# An antibody Fv against a phage head-tail connector protein

The starting design is an antibody Fv modelled against a helix and the following loop of a phage head-tail connector protein from Lactobacillaceae. All structures and effects on binding described here come from computational prediction, not laboratory measurement.

Target sequence: MDELFPAVKTALRLTVPDDDLDNEINDLIQAARMDLHVVGLVSADFSTENAALIKQAIILYTKGNWGYDNPDAPRFLATYEDLKVSLALHSLYDPAGMHNEI

Starting design: VH: QVQLVQSGAEVKKPGSSVKVSCKASGGTFSNYAYHWVRQAPGQGLEWMGIIAGNDAFTYYNQRFKGRVTITADESTSTAYMELSSLRSEDTAVYYCARAAQRGKYGGAFDVWGQGTLVTVSS VL: DIVMTQTPLSLSVTPGQPASISCRSSQSAEFYGLPTSLHWYLQKPGQSPQLLIYEASNRFSGVPDRFSGSGSGTDFTLKISRVEAEDVGVYYCMQLGYNTITFGQGTKLEIK

Numbering is sequential along each chain. Binder residues carry VH or VL; all other numbered residues are the target's.

Along the helix, VH Trp47, VH Ile50, VH Phe57 and VH Tyr59 cover a hydrophobic patch formed by Val85, Ala88, Leu89 and nearby Val39. The VL loops meet Asp82, Ser86, His90 and Leu92. CDR-H3 hydrogen bonds to Ser91 and forms a salt bridge with Asp94, while CDR-H1 reaches the tail around Glu101.

## What do VL Leu96 to Arg and VL Thr100 to Val do?

This CDR-L3 pair is expected to reduce affinity. In the starting design, which remains the template, VL Leu96 rests against His90 and VL Thr100 grazes Leu89. The mutant cannot be placed reliably, so its contacts are unknown, but a long, charged arginine may fit poorly where leucine sits.

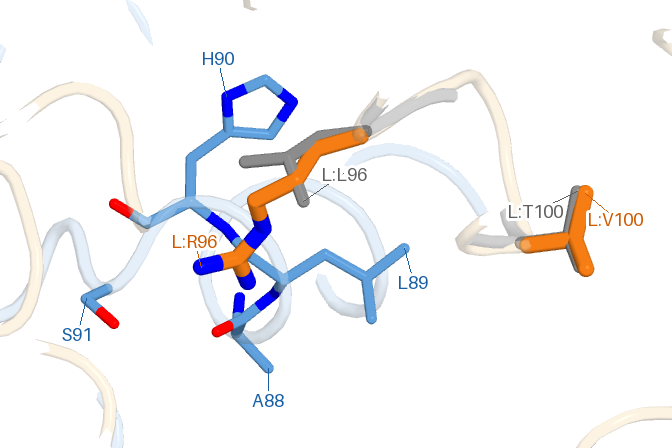
VL Leu96 to Arg and VL Thr100 to Val are overlaid on the template's pose, with old side chains gray, new ones orange and target residues, including Leu89 and His90, blue. Dashes in these pictures mark polar contacts in a single prediction; a bond that most other predictions lack is treated as absent in the text.

## How do VH Phe57 to Tyr and VH Ala100 to Gly fare?

Expected affinity stays about the same, and the template stands. The CDR-H2 ring still covers Val85 and Ala88, trading Val39 for Lys84. In CDR-H3, glycine preserves the hydrogen bond to Ser91, which needs only the binder's backbone.

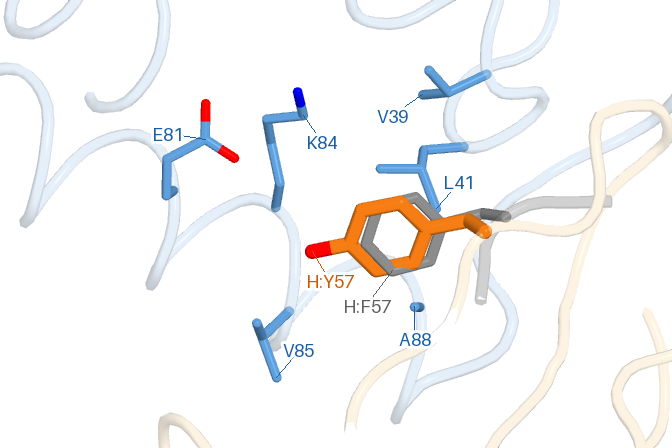
VH Phe57 to Tyr is shown with target Val39, Lys84, Val85 and Ala88.

## What follows from VH Asn31 to Ile and VL Tyr32 to Phe?

Little change in affinity is predicted, so neither substitution is kept. In CDR-H1, isoleucine retains contact with Met98 but cannot make asparagine's hydrogen bonds to His99 and Glu101, suggesting that these contribute little. The CDR-L1 phenylalanine only brushes Leu53.

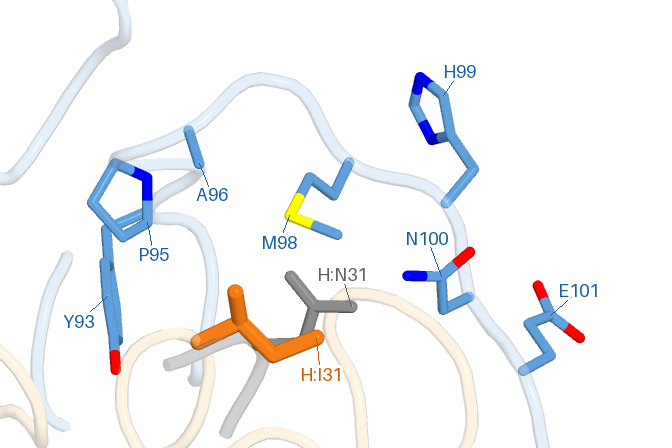
VH Asn31 to Ile appears beside target Met98, His99 and Glu101.

## What happens with VL Leu34 to Phe and VL Leu96 to Ile?

Together they are expected to enhance affinity, and this mutant becomes the template. Where the CDR-L1 leucine meets only Leu92, the broader ring also reaches Leu53, Leu83, Ser86 and His90. In CDR-L3, VL Ile96 stays against His90, adds Leu89 and hydrogen bonds to His90 through its backbone. Fuller hydrophobic packing is a plausible cause, though the two contributions cannot be separated.

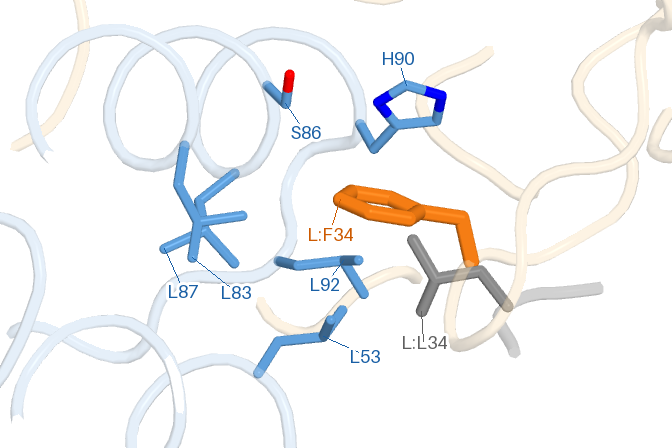
VL Leu34 to Phe is drawn among target Leu53, Leu83, Ser86, His90 and Leu92.

## What is the effect of VH Gly103 to Ile and VH Gly107 to Tyr?

These CDR-H3 substitutions are expected to reduce affinity sharply and are dropped. Isoleucine touches His99 and tyrosine lies across His90, Ser91 and Leu92, but the backbone hydrogen bonds from VH positions 100 and 103 to Ser91 disappear. The added bulk probably keeps the loop from approaching as closely as glycine allows.

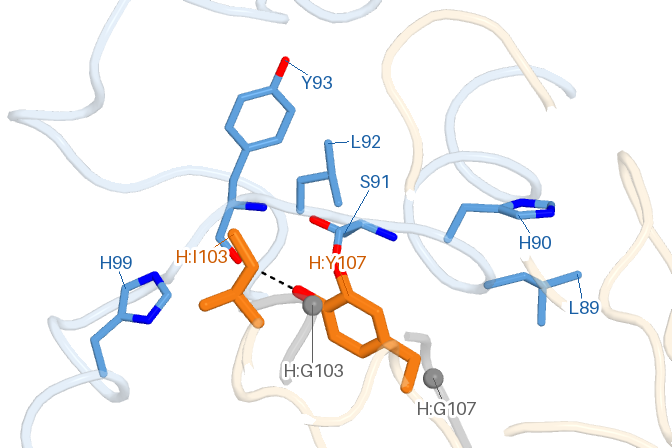
VH Gly103 to Ile and VH Gly107 to Tyr appear near target His90, Ser91 and His99, with the template overlaid on the mutant's pose.

## Do VL Phe31 to Thr and VL Tyr98 to Gln matter?

The pair is expected to leave affinity about level, and the template is retained. Threonine in CDR-L1 gives up the ring's contact with His90. Glutamine in CDR-L3 loses packing against Asp82 and Ser86 but keeps the backbone hydrogen bond to Ser86. Neither ring appears essential here.

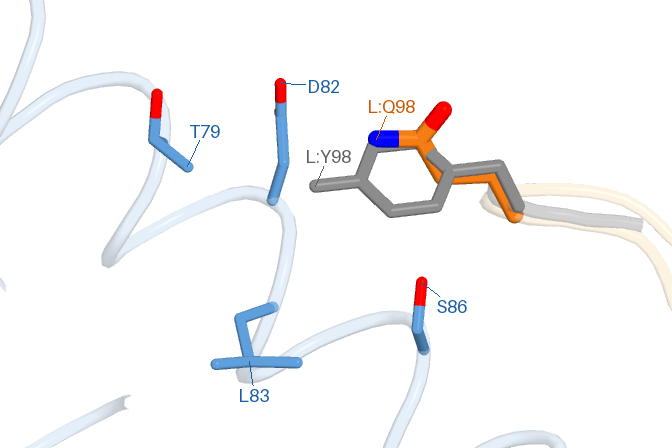
VL Tyr98 to Gln is shown with target Asp82, Leu83 and Ser86.

## What comes of VL Tyr32 to Phe and VL Ile96 to Ser?

A reduction in affinity is expected, so both are set aside. Either CDR-L1 ring merely skims Leu53. Serine keeps the backbone hydrogen bond to His90 but loses isoleucine's packing against Leu89 and His90. That loss is the likelier cause, since VL Phe32 also occurs in an earlier, neutral mutant.

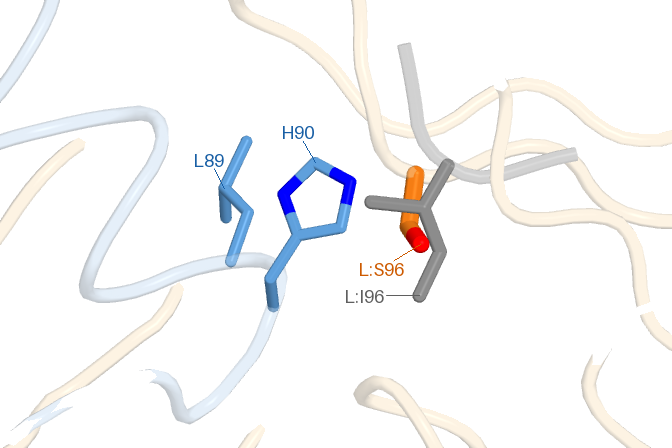
VL Ile96 to Ser appears beside target Leu89 and His90.

## How do VH Gly106 to Asp and VL Tyr32 to Val compare with the template?

Predicted affinity is similar, and neither is carried forward. The CDR-H3 aspartate hydrogen bonds to His90, as does VL Ser37, while VH Arg102 loses its backbone bonds to Ser91 and Tyr93. These changes may cancel. The CDR-L1 valine makes no lasting contact.

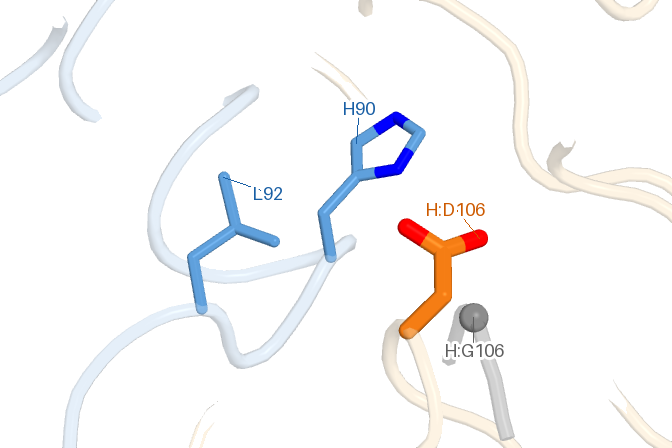
VH Gly106 to Asp is drawn with target His90 and Leu92.

## What does VL Asn99 to Thr do?

This substitution alone is expected to enhance affinity, and it joins the template. The CDR-L3 asparagine hardly reaches Val85 and Leu89, whereas threonine settles against Asp82 and Val85. Its branched, methyl-bearing side chain probably suits this partly hydrophobic helix face better than an amide does.

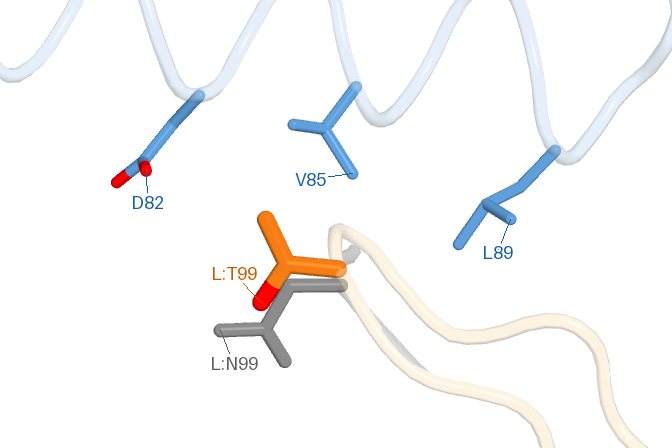
VL Asn99 to Thr is shown with target Asp82, Val85 and Leu89.

## What happens with VH Tyr59 to Leu and VH Arg102 to Trp?

The combination is expected to reduce affinity and is not kept. In CDR-H2, leucine contacts Leu89 instead of Val85, and neighbouring residues lose their packing against Val39 and Tyr93. In CDR-H3, tryptophan lies against Asp94 and His99 but lacks the salt bridge to Asp94 and the backbone bond to Tyr93. Either substitution could be responsible.

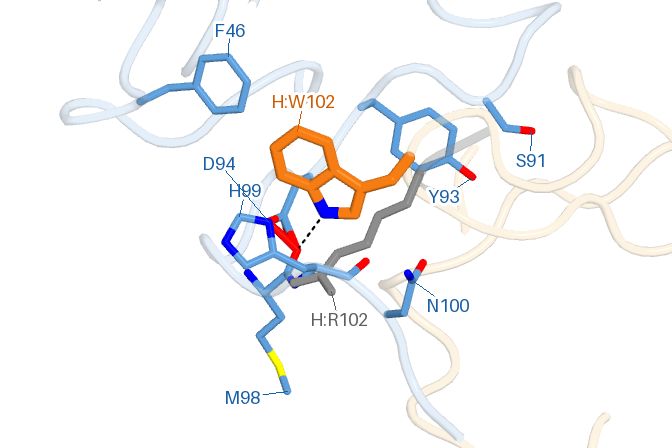
VH Arg102 to Trp appears among target Ser91, Tyr93, Asp94 and His99.

## How do VL Phe34 to Ile and VL Tyr98 to Asp fare?

Reduced affinity is expected, leaving the template in place. Isoleucine keeps most of the CDR-L1 ring's partners but misses Ser86. Aspartate holds the CDR-L3 backbone bond to Ser86 while losing tyrosine's packing against Asp82, Leu83 and Ser86, which VL Phe31 now covers. Its negative charge may also be unwelcome near Asp82.

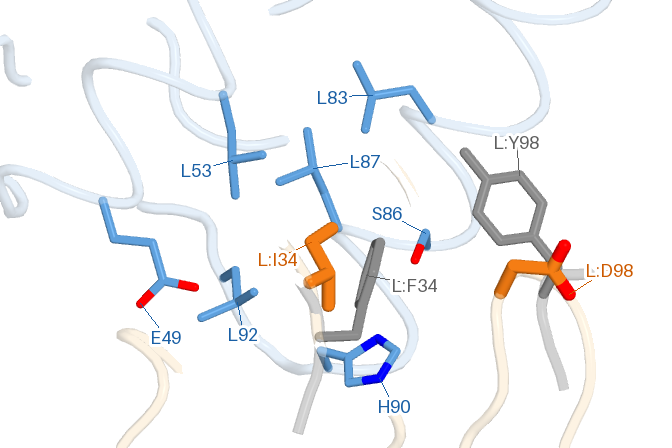
VL Phe34 to Ile and VL Tyr98 to Asp are drawn with target Leu53, Leu83, Ser86 and His90.

## What about VL Phe34 to Leu with VL Tyr98 to Asp?

This pairing is also expected to reduce affinity and is discarded. Leucine reaches Leu53 and Leu92 but neither Ser86 nor His90, and aspartate again bonds to Ser86 only through its backbone. The shared aspartate is a reasonable suspect, although both mutants also remove the VL Phe34 ring.

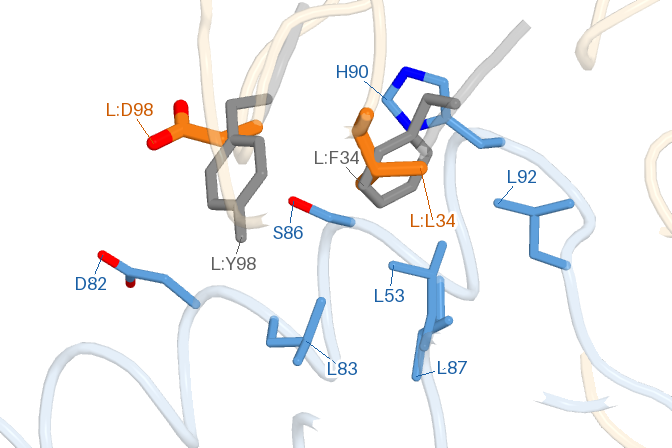
VL Phe34 to Leu and VL Tyr98 to Asp are shown with target Leu53, Asp82, Ser86 and Leu92.

## What follows from VH Ala33 to Tyr and VL Phe34 to Asp?

The two are expected to enhance affinity, making this mutant the template. In CDR-H1, alanine's backbone bond to Tyr93 gives way to a tyrosine that leans on Ala88 and hydrogen bonds to the backbone of Val39 and Gly40. The CDR-L1 aspartate loses all of phenylalanine's steady contacts.

The pose also shifts. VH Asn54 and VH Ala56 engage Val38, and VH Arg102 bonds to the Gly40 backbone, while VH Ala100 releases Ser91. The new hold on Val38 to Gly40 plausibly outweighs the losses, but neither substitution is tested alone.

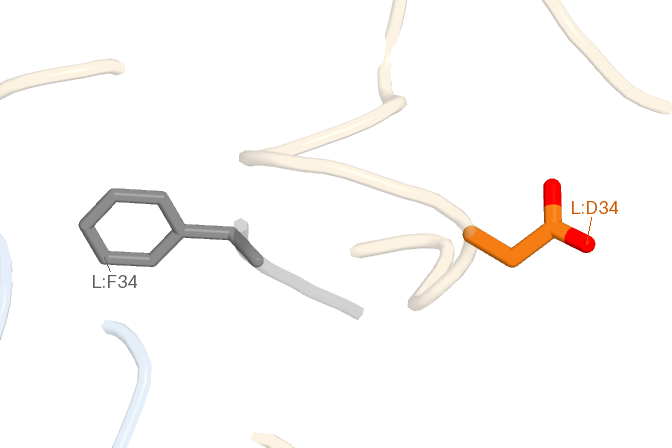
VL Phe34 to Asp is shown with the previous template overlaid on the mutant's pose and no target residue near enough to draw.

## What do VH Tyr59 to Glu and VH Gly107 to Leu do?

A large reduction in affinity is expected, and neither is adopted. The mutant has no trustworthy pose, so only the template offers clues. Glutamate puts a charge where the CDR-H2 ring covers Val85, and leucine may crowd CDR-H3 where glycine passes Leu89, His90 and Ser91.

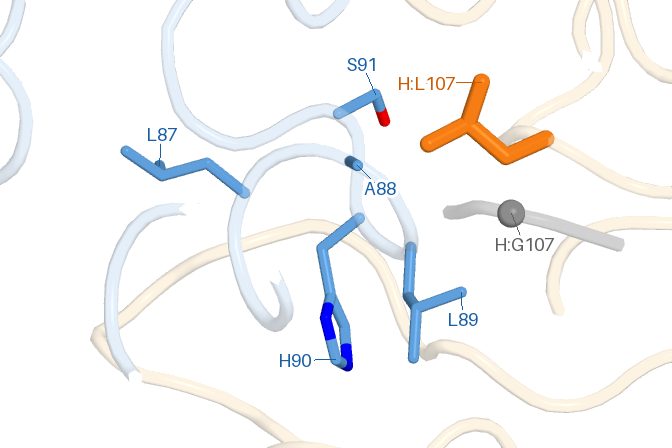
VH Gly107 to Leu appears with target Leu89, His90 and Ser91.

## What is the effect of VH Arg102 to Val and VL Phe31 to Asn?

Affinity is expected to hold roughly steady, and the template stays. Valine in CDR-H3 keeps Pro95 but loses Gly40. Asparagine in CDR-L1 surrenders the ring's packing against Leu53, Ser86, His90 and Leu92. Neighbouring VL Tyr32 picks up the last three, which may compensate.

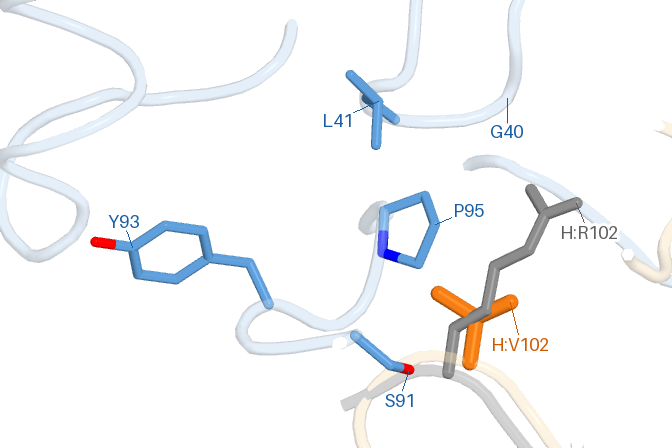
VH Arg102 to Val is drawn near target Gly40 and Pro95.

## How does VL Tyr98 to Phe fare?

No appreciable change in affinity is expected, so tyrosine remains. Phenylalanine makes the same CDR-L3 contacts with Asp82 and Ser86, including the backbone hydrogen bond. The hydroxyl therefore seems dispensable.

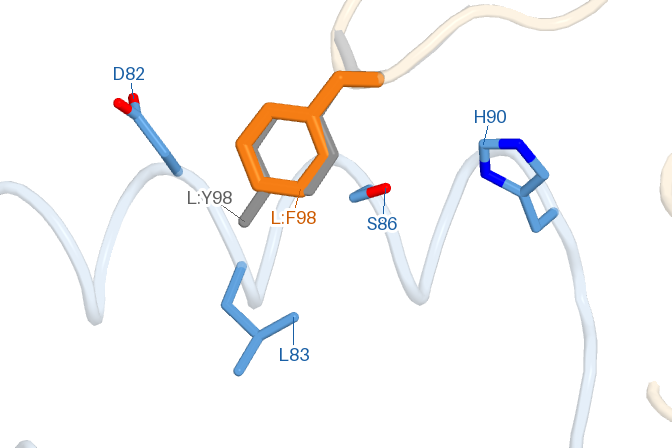
VL Tyr98 to Phe is shown beside target Asp82, Leu83 and Ser86.

## Do VH Phe57 to Arg and VH Tyr59 to Arg matter?

They are expected to reduce affinity greatly and are left out. The template's CDR-H2 rings cover Val39, Val85 and Ala88. No dependable pose emerges for the mutant, but two positive charges are probably a poor match for that nonpolar patch.

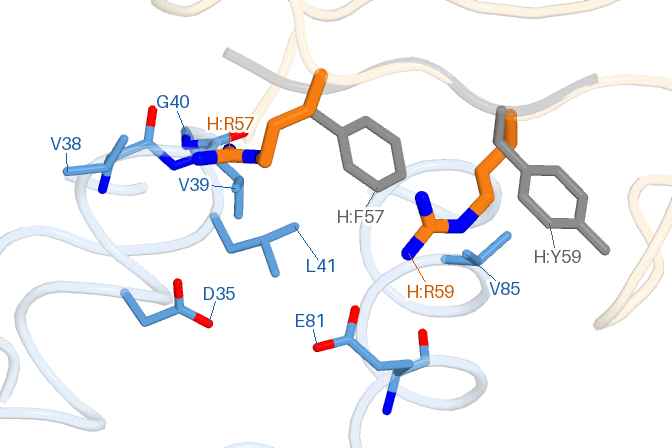
VH Phe57 to Arg and VH Tyr59 to Arg are overlaid on the template's pose near target Val38, Val39 and Val85.

## What comes of VH Gly107 to Asn and VL Thr99 to Tyr?

Expected affinity falls steeply, and the template is unchanged. Asparagine hydrogen bonds to the backbone of Leu89 and His90, yet elsewhere in CDR-H3, VH Arg102 loses Gly40 and Pro95. The CDR-L3 tyrosine retains threonine's partners, Asp82 and Val85. Displacement of CDR-H3 would fit the large predicted losses in every mutant replacing VH Gly107, although each carries a second substitution.

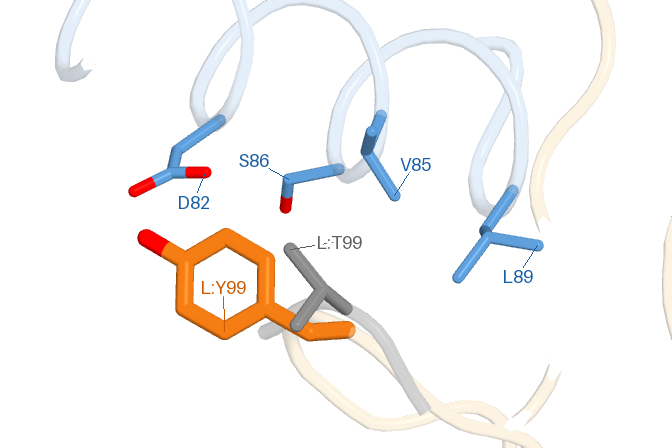
VL Thr99 to Tyr appears with target Asp82, Val85, Ser86 and Leu89.

## The final design and what the target wants

The best design overall carries VH Ala33 to Tyr, VL Leu34 to Asp, VL Leu96 to Ile and VL Asn99 to Thr. Together these are expected to enhance affinity greatly over the start, and the interface is confidently predicted.

Final design: VH: QVQLVQSGAEVKKPGSSVKVSCKASGGTFSNYYYHWVRQAPGQGLEWMGIIAGNDAFTYYNQRFKGRVTITADESTSTAYMELSSLRSEDTAVYYCARAAQRGKYGGAFDVWGQGTLVTVSS VL: DIVMTQTPLSLSVTPGQPASISCRSSQSAEFYGDPTSLHWYLQKPGQSPQLLIYEASNRFSGVPDRFSGSGSGTDFTLKISRVEAEDVGVYYCMQIGYTTITFGQGTKLEIK

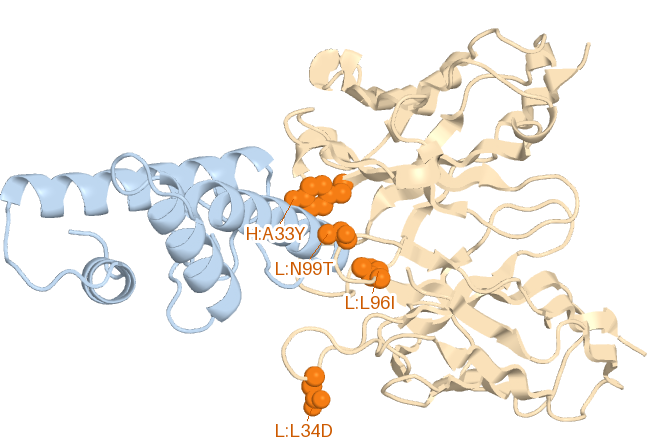
The final complex shows the target in pale blue and the binder in pale orange, with side chains that differ from the start as orange spheres.

The predictions favor hydrophobic cover over Val39, Val85, Ala88 and Leu89: aromatic rings at VH positions 57 and 59 and a nonpolar side chain such as isoleucine at VL position 96, supported by VH Trp47, VH Ile50 and VL Ile101. Threonine at VL position 99 is the only individually isolated gain.

Around this core, they favor hydrogen bonds to the backbone of Val38 to Gly40, notably from VH Tyr33 and VH Asn54, along with bonds from the CDR-L3 backbone to Ser86 and His90 and from VH Gly103 to Ser91. CDR-L1 is more forgiving, and VL position 34 needs no ring in the final pose.

The substitutions to avoid, judging from paired mutants, are anything larger than glycine at VH position 107, bulk at VH position 103, charges at VH positions 57 and 59, polar or charged residues at VL position 96, and aspartate at VL position 98.